# Editing a nanobody against a DUF7480 domain-containing protein

Target, a DUF7480 domain-containing protein from Enterobacterales: MKRIFPLAFPFLLAGCPSIGDRIPVDYPATANLREGKVCITVQPQGDEKLAGISIYRLDEAQSRTFKFFDPLQDVAPNQCVPDEGYVFTPGQQYHFSAKLVSLNKQQAGEFPSAREFVAEFALQQAATELRLVSLPPSH

Starting nanobody, numbered sequentially along its chain: QVQLVESGGGLVQAEGSLRLSCLVSGDPFRFFEVGWYRQAPGKQREFVARIYLEGSIDYADSVRGRFTISKDNSKKTLYLQMGSLQPEDTAVYYCRLEAFGAYWGQGTQVTVSS

Structure prediction before any mutation:
């Protein structure tokens, strides 16, 4: 019996975005409510620390709020990413992005040395309580 | 807020040299990708050079070997040393910082006379 060998299969799946541009793939962040406030969490790896956040309403993408952290801030997997006092309004939809940087990878010249975590969500006022609904990726 | 201010443009003879500077004011410069782009009259803005976050450098083929990009993190300044300039290098040169989208300077004019 001859063995079947799919020799080119892994090479064809390597049709990733151009490595020369080094555009990072977005990673999922988790959006929840904690004590009635928006809480975004991420999953740091290794020595990753928080370098910045970006927040905007989906209908006002031109009016983005940015905050950058120097020195880099520690971030834990179950810790809310700081929103620096950003005001979330019920009835609106948001994009929240956090950039994590590994200084070890950056110093070693390793790509990728940064990862961007993204959550999109809707904030709703239902009678006596605030509700957060995660928005799925576009299908 | 992040602001980018280019300087060092001007009129130069063919085969001449110029050094462009881009001062980045505001937040951390060293944790984001930075680069130079240019726009010639009647053309789309095109890539010139960039420094990736991990320190590697990429050049457009049209400038490789003639232009050198560098940065000074302590001064929050990006540089472009341009040598062997030709008339086709005439353009407005823009500094770009990539941080949750692009930040652009207002540009500095470089004119290379034959």
């Amino acid at each position: 019996m001859k063995r079947i060998f799919p020799l080119a299969f892994p090479f064809l799946l390597a049709g990733c975005p151009s490595i020369g541009d080094r555009i990072p793939v977005d990673y999922p962040a988790t959006a929840n409510l904690r004590e009635g406030k928006v809480c975004i969490t991420v999953q740091p790896q290794g020595d990753e620390k928080l370098a910045g956040i970006s927040i905007y309403r989906l209908d006002e993408a031109q009016s983005r709020t940015f905050k950058f952290f120097d020195p880099l801030q520690d971030v834990a997997p179950n810790q809310c990413v700081p929103d620096e006092g950003y005001v979330f309004t019920p009835g609106q939809q948001y994009h929240f992005s956090a950039k994590l940087v590994s200084l070890n990878k950056q110093q070693a010249g390793e790509f990728p040395s940064a990862r961007e975590f993204v959550a999109e969500f809707a904030l709703q006022q239902a009678a006596t309580e605030l509700r957060l609904v995660s928005l799925p990726p576009s299908h | 807020q992040v602001q980018l201010v280019e300087s060092g443009g001007g009129l130069v003879q063919a085969e001449g040299s110029l050094r462009l500077s881009c001062l980045v004011s505001g937040d951390p410069f060293r944790f984001f990708e930075v680069g130079w782009y240019r726009q010639a009259p009647g053309k789309q803005r095109e890539f010139v050079a960039r420094i990736y976050l991990e320190g590697s450098i990429d050049y457009a083929d049209s400038v490789r070997g003639r232009f050198t990009i560098s940065k000074d993190n302590s001064k929050k300044t990006l540089y472009l040393q341009m040598g062997s300039l030709q008339p086709e290098d005439t353009a407005v040169y823009y500094c770009r910082l990539e941080a949750f989208g692009a930040y652009w300077g207002q540009g500095t004019q470089v004119t290379v006379s034959s």

All structures and binding effects here came from computation, not measurement.

## Mutant 1: p.Pro28Ile, p.Ala99Val and p.Ala102Gly

The predicted change in binding for p.Pro28Ile, p.Ala99Val and p.Ala102Gly together was a large increase. In CDR1, Ile28 lay against target Phe68, as proline had. In CDR3, Val99 kept alanine's contact with that ring and also reached target Lys99, while Gly102 grazed target Phe66 from a position that had made no steady contact.

The binder moved, bringing its Tyr103 onto target Phe68. Binder Arg30 lost its salt bridge to target Asp70, and binder Leu53 lost its packing and backbone hydrogen bond with target Gln106. Branched hydrophobic side chains plausibly covered the aromatic patch well enough to outweigh these losses, although no single edit could be credited. This mutant became the current lead.

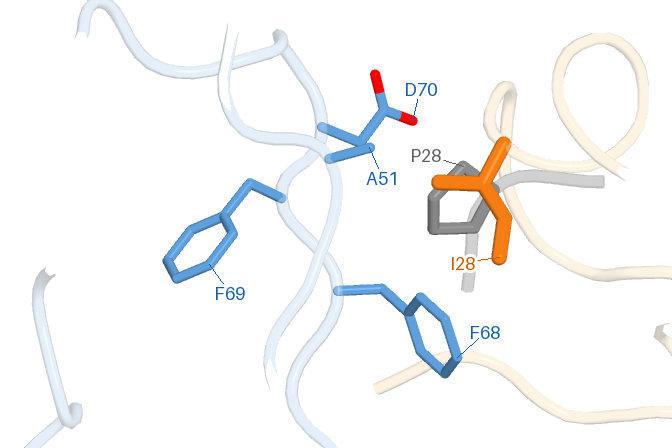
The p.Pro28Ile edit near target Ala51, Phe68, Phe69 and Asp70, with the old side chain gray, the new one orange and target residues blue. Each close-up shows one of several predicted models, with close polar atoms joined by dashes; the text goes by what most predictions agree on, which may be fewer bonds.

## Mutant 2: p.Leu53Ile

Predicted binding with p.Leu53Ile worsened. In the current lead, this CDR2 leucine only brushed target Gln106 and Ser113, whereas isoleucine rested on target Phe111. Isoleucine branches closer to the backbone and may have suited the loop less well, but the contacts alone did not explain the decline. Leu53 was retained.

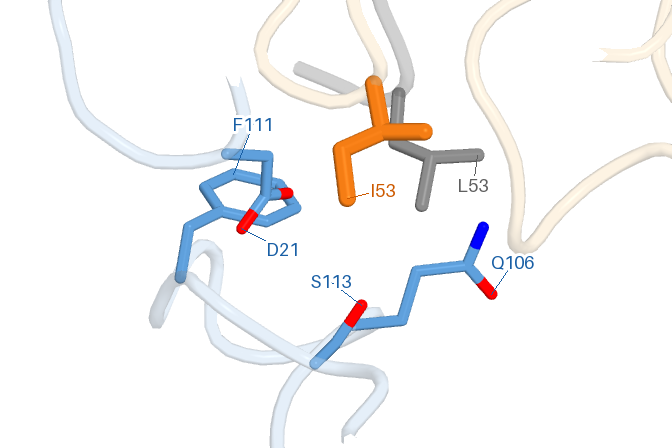
The p.Leu53Ile edit with target Asp21, Gln106, Phe111 and Ser113.

## Mutant 3: p.Ser56Thr

Given p.Ser56Thr, the binder was expected to bind the target about as well as before. Ser56 in CDR2 had hydrogen-bonded to target Arg22. Threonine also carries a hydroxyl, yet it made no lasting contact. The bond therefore seemed to be worth little, as is common where water competes for both partners. The edit was not carried forward.

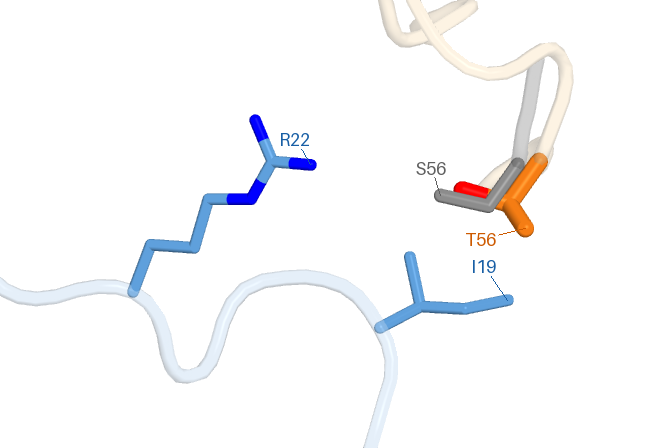
The p.Ser56Thr edit beside target Ile19 and Arg22.

## Mutant 4: p.Ile28Arg, p.Leu53Phe and p.Gly101Gln

In this model, p.Ile28Arg, p.Leu53Phe and p.Gly101Gln appeared to leave the binder worse at binding. Arg28 only skimmed target Phe68, where isoleucine had packed. The binder's Phe53 reached further than leucine, settling against target Val101, Leu103, Gln106 and Ser113. In CDR3, Gly101 had just grazed target Arg64; glutamine leaned on target Arg64 and Tyr56 and hydrogen-bonded to target Tyr56 and His95.

The pose changed, adding contacts that included a salt bridge from binder Glu33 to target Lys99. However, binder Phe100 lost its backbone hydrogen bond to target Arg64 and its contact with target Phe66. The gains may not have repaid this disturbance of CDR3, and the current lead stood.

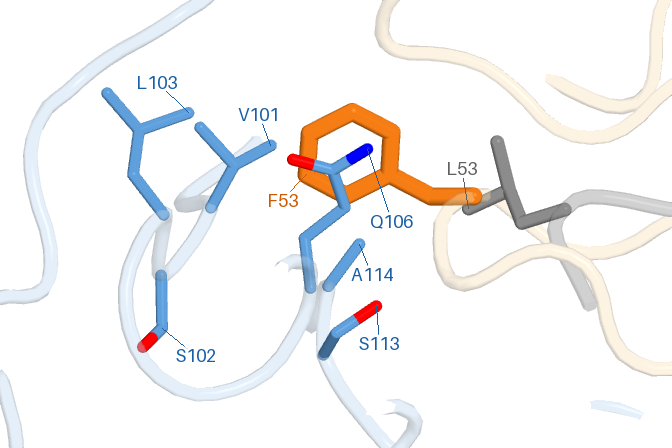
The p.Leu53Phe edit with target Val101, Ser102, Leu103, Gln106, Ser113 and Ala114.

## Mutant 5: p.Gly26Arg, p.Arg30Tyr and p.Tyr52Val

For p.Gly26Arg, p.Arg30Tyr and p.Tyr52Val, the computed effect on binding was a large decrease. In CDR1, Arg26 formed a salt bridge with target Asp70, which glycine had scarcely reached, and Tyr30 preserved arginine's backbone hydrogen bond to target Gln106. In CDR2, Tyr52 had rested on target Gly20 and Arg22 and hydrogen-bonded to the Gly20 backbone. Valine kept only a faint contact with Arg22.

Target Arg22 gained a salt bridge with binder Glu33 but also lay close to binder Arg50. That repulsion, or the loss of a flexible glycine from CDR1, might have contributed, but the three edits could not be separated. None was kept.

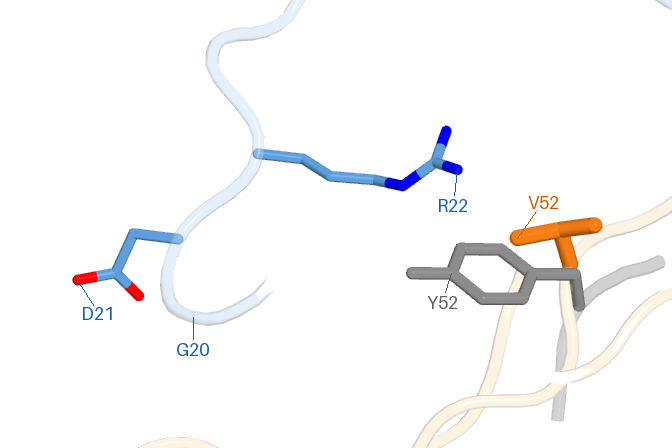
The p.Tyr52Val edit beside target Gly20, Asp21 and Arg22.

## Mutant 6: p.Tyr103Asn

Modelled binding weakened with p.Tyr103Asn. Tyr103 in CDR3 had lain against target Phe66 and Phe68. Asparagine still touched both, but a small polar amide offers such rings much less nonpolar surface.

The binder shifted, and its Arg30 and Phe31 gained contacts with target Gln106 and Ser102, respectively. Meanwhile binder Phe31 left target Leu72, and binder Phe100 left target Phe66 and Ser97. The tyrosine thus seemed to help seat its neighbours, and it stayed.

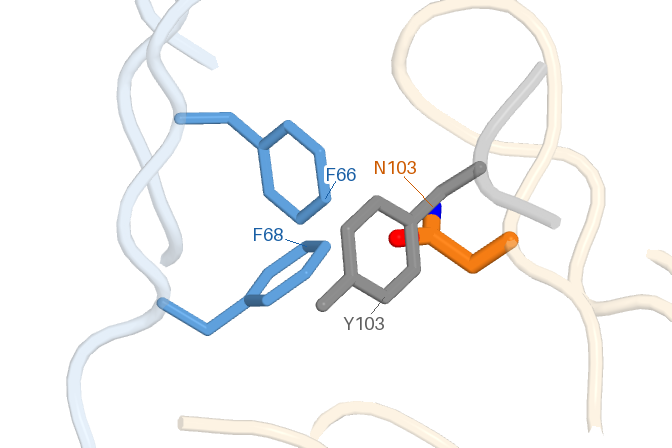
The p.Tyr103Asn edit with target Phe66 and Phe68.

## Mutant 7: p.Gly101Phe

If given p.Gly101Phe, the binder was predicted to bind the target less well. Glycine had made only glancing contact with target Arg64. Phenylalanine did little more, skimming target Asp26, Arg64 and Glu116 as the pose moved. These charged residues offered a poor setting for a hydrophobic ring, and the loop may also have needed glycine's backbone freedom. Either reading was compatible with mutant 4, which carried glutamine here. Gly101 remained.

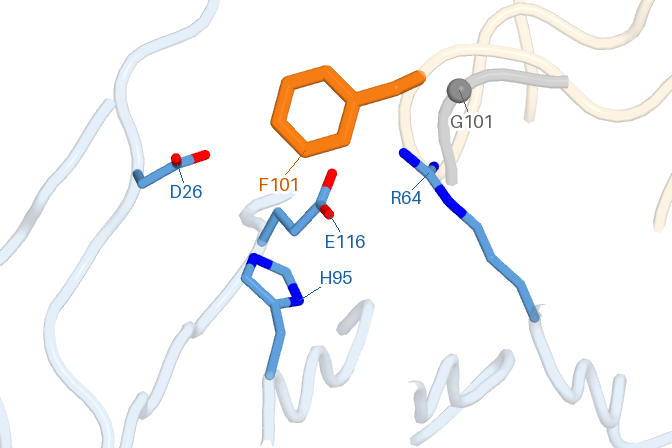
The p.Gly101Phe edit near target Asp26, Arg64, His95 and Glu116.

## Mutant 8: p.Phe100Trp

In the model, p.Phe100Trp appeared to make the nanobody a poorer binder. Phe100 in CDR3 had sat in a site formed by the target's strands, against Gly52, Ile53, Ser54, Phe66, Phe68, Ser97, Ala98, Lys99 and Glu116, with a backbone hydrogen bond to target Arg64. Tryptophan kept much of this packing and hydrogen-bonded to target Ser97 and Glu116, but lost the backbone bond and the contact with Ala98.

As the binder moved, its Arg30 gained a hydrogen bond to target Gln106, but its Val99 came off target Lys99 and its Tyr103 came off target Phe66. The larger ring probably could not fit without displacing its neighbours. The current lead kept Phe100.

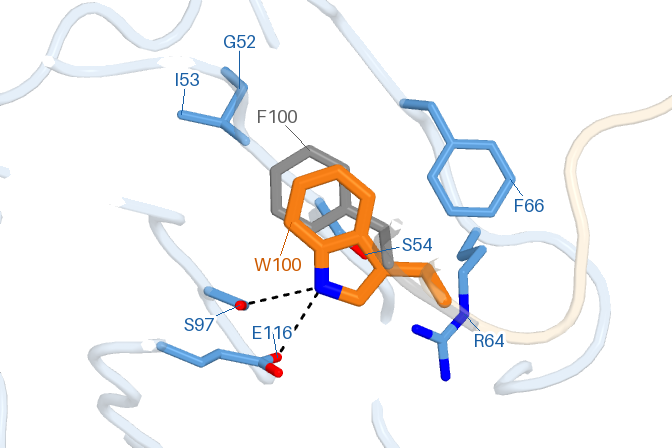
The p.Phe100Trp edit among target Gly52, Ile53, Ser54, Arg64, Phe66, Ser97 and Glu116.

## Mutant 9: p.Tyr52Phe

The predicted change in binding for p.Tyr52Phe was negligible. Without the hydroxyl, the binder's residue 52 lost its hydrogen bond and packing with target Gly20, although the ring still lay on target Arg22. Binder Phe47 picked up a contact with target Ile19. The hydrogen bond appeared dispensable or easily offset, and the edit was not adopted.

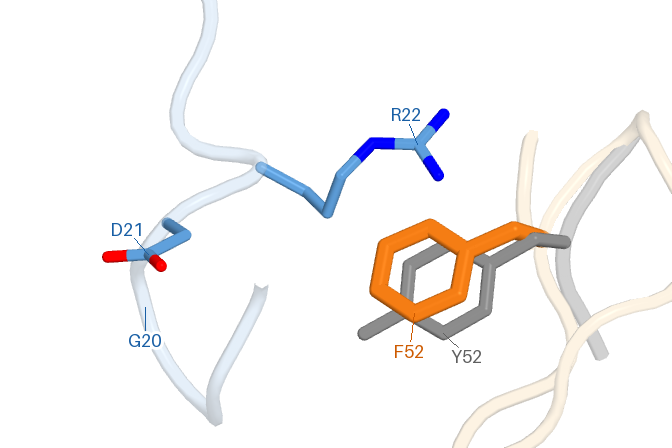
The p.Tyr52Phe edit with target Gly20, Asp21 and Arg22.

## Mutant 10: p.Phe31Val, p.Phe100Thr and p.Tyr103Phe

Computed binding with p.Phe31Val, p.Phe100Thr and p.Tyr103Phe declined. Phe31 in CDR1 had covered a hydrophobic patch of target Leu72, Val101 and Leu103; valine met only target Ala51. Thr100 gave up phenylalanine's broad packing and lay against target His95 and Val118, with a hydrogen bond to target Asp26 and backbone bonds to target Arg64 and Glu116. Phe103 kept tyrosine's contact with target Phe66 but not with Phe68.

In the altered pose, binder Val99 lost target Phe68 and Lys99, while binder Phe47, Tyr52 and Glu54 found new contacts. Removing two well-packed rings was a plausible cause of the decline, though the blame could not be divided. All three edits were dropped.

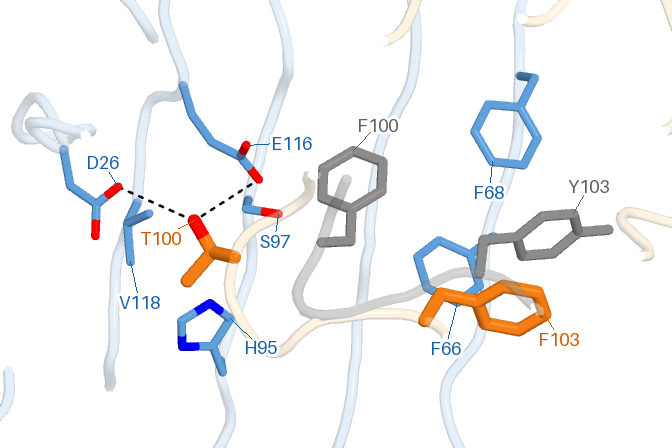
The p.Phe100Thr and p.Tyr103Phe edits with target Asp26, Phe66, Phe68, His95, Ser97, Glu116 and Val118.

## Mutant 11: p.Ile28Ala, p.Tyr52Arg and p.Asp58Glu

With p.Ile28Ala, p.Tyr52Arg and p.Asp58Glu, the binder would be expected to bind much as before. None of the new residues held a steady contact. Ala28 no longer reached target Phe68, Arg52 left target Gly20 and Arg22, and Glu58 in CDR2 lost aspartate's contact with target Gly20.

A new salt bridge between binder Glu33 and target Arg22 may have compensated. Even so, the result suggested that Ile28 was not essential and that the contacts around target Gly20 mattered little. The current lead was unchanged.

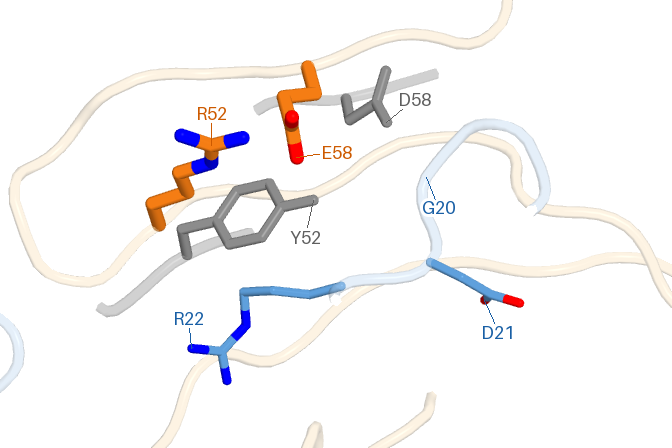
The p.Tyr52Arg and p.Asp58Glu edits near target Gly20, Asp21 and Arg22.

## Mutant 12: p.Asp27Ser, p.Tyr52Ala and p.Asp58Lys

In this model, p.Asp27Ser, p.Tyr52Ala and p.Asp58Lys seemed to leave binding no better or worse. Asp27 in CDR1 had made a backbone hydrogen bond to target Asp70 while placing two negative charges close together. Serine hydrogen-bonded to Asp70 without that repulsion. Ala52 and Lys58 both lost their hold on the target.

The binder shifted, its Gln1 bonding to the backbone of target Phe68, its Arg30 meeting target Gln106 and its Phe32 meeting target Ala114. Gains and losses may have cancelled, so the value of relieving the repulsion remained unknown. These edits were set aside.

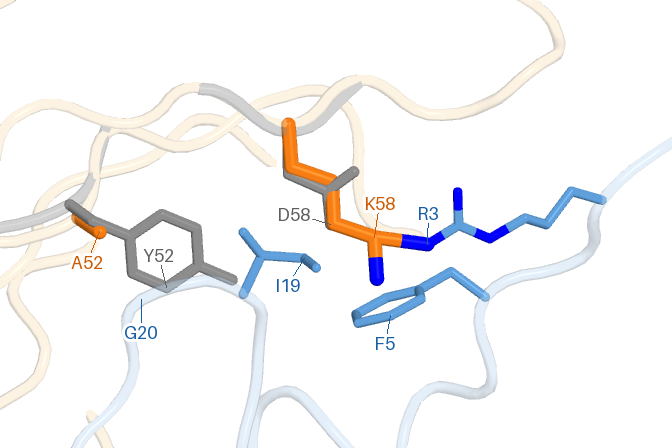
The p.Tyr52Ala and p.Asp58Lys edits, with the old binder laid onto the new pose, near target Arg3, Phe5, Ile19 and Gly20.

## Mutant 13: p.Phe31Trp

The computed effect of p.Phe31Trp on binding was essentially none. Tryptophan covered target Leu72, Val101 and Leu103, as phenylalanine had, and extended to target Gln106. Unlike the site around binder Phe100, this patch apparently had room for a larger ring, but it did not reward one. Phe31 stayed.

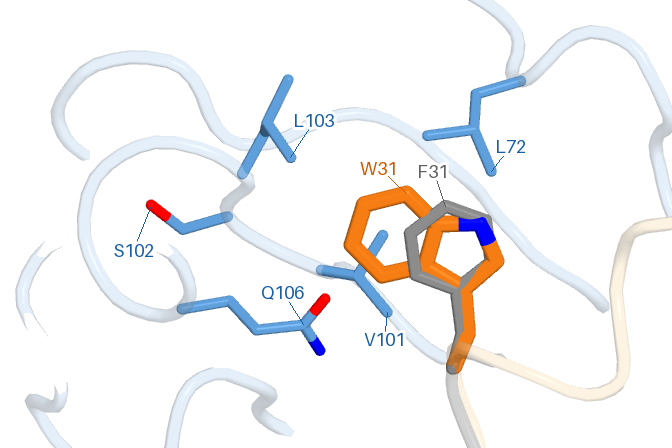
The p.Phe31Trp edit against target Leu72, Val101, Ser102, Leu103 and Gln106.

## Mutant 14: p.Tyr52Gln

Predicted binding with p.Tyr52Gln held. Glutamine exchanged tyrosine's contacts with target Gly20 and Arg22 for a hydrogen bond to Arg22. The pose moved, and the binder gained contacts from Gln1 to the target Phe68 backbone and from Arg30 to target Gln106, plus a salt bridge from Glu33 to target Arg22.

Phenylalanine, arginine, alanine and glutamine had now all been tolerated at binder position 52, alone or with other edits. Losing the tyrosine was therefore unlikely to explain mutant 5 by itself. The current lead stood.

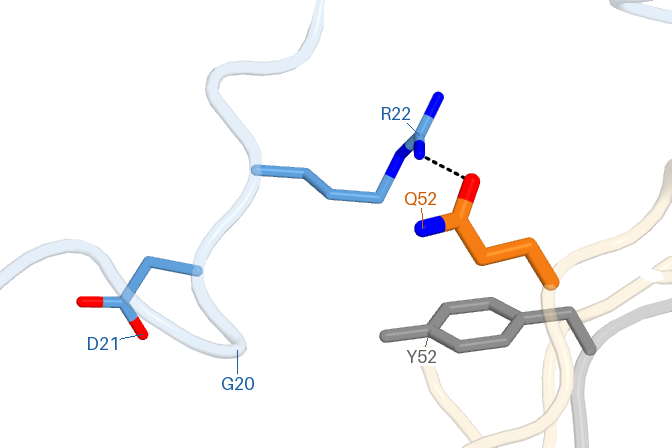
The p.Tyr52Gln edit beside target Gly20, Asp21 and Arg22.

## Mutant 15: p.Glu33Asp

Given p.Glu33Asp, the binder was predicted to bind the target better. This CDR1 edit kept the negative charge and shortened the side chain by one carbon. Neither residue made steady contact with the target, but the pose adjusted and binder Ile28 gained packing on target Ala51. The benefit was presumably indirect, and the contacts did not reveal how it arose. This mutant became the current lead.

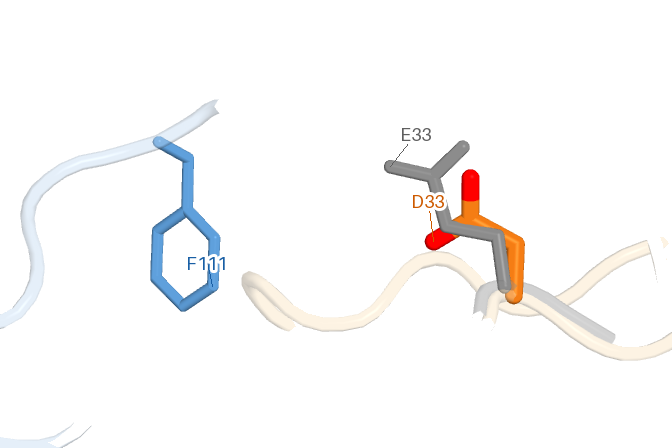
The p.Glu33Asp edit, shown with target Phe111.

## The final design

Mutant 15 was the best design overall, carrying p.Pro28Ile, p.Glu33Asp, p.Ala99Val and p.Ala102Gly. It was predicted to bind far better than the starting nanobody, and its interface was modelled with confidence.

Final sequence: QVQLVESGGGLVQAEGSLRLSCLVSGDIFRFFDVGWYRQAPGKQREFVARIYLEGSIDYADSVRGRFTISKDNSKKTLYLQMGSLQPEDTAVYYCRLEVFGGYWGQGTQVTVSS

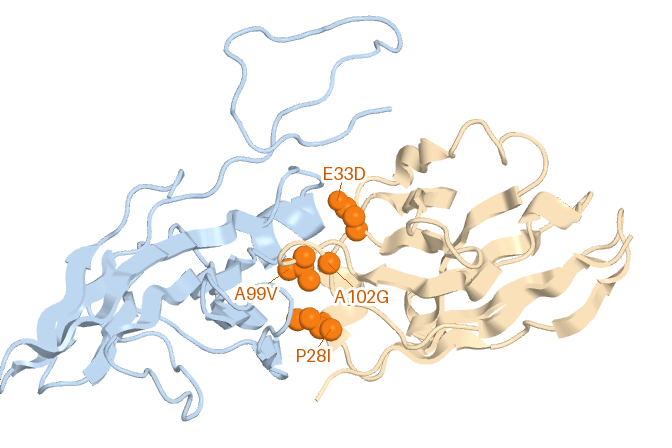
The whole final complex, with the target pale blue, the binder pale orange and the side chains that differ from the start as orange spheres.

## What the predictions favored

The predictions favored close hydrophobic packing on the target's strands, centred on its Phe66, Phe68 and Lys99. Binder position 100 did best with phenylalanine and its backbone bond to target Arg64, flanked by Val99 and Gly101. Position 103 preferred tyrosine to a small polar residue. Binder Val2, Ile28, Phe32 and Val99 also covered target Phe68, although Ile28 seemed replaceable. At binder position 31, either phenylalanine or tryptophan suited the patch of target Leu72, Val101 and Leu103.

Away from this core, the model preferred aspartate to glutamate at binder position 33 and leucine to isoleucine at 53, for unclear reasons. Binder positions 52, 56 and 58 appeared tolerant, and their contacts with target Gly20 and Arg22 counted for little.

The changes to avoid, by these predictions, were resizing binder Phe100, adding bulk at Gly101, removing the ring at 103, and combining p.Gly26Arg, p.Arg30Tyr and p.Tyr52Val. New hydrogen bonds and salt bridges did not improve modelled binding when they came at the expense of CDR3 packing.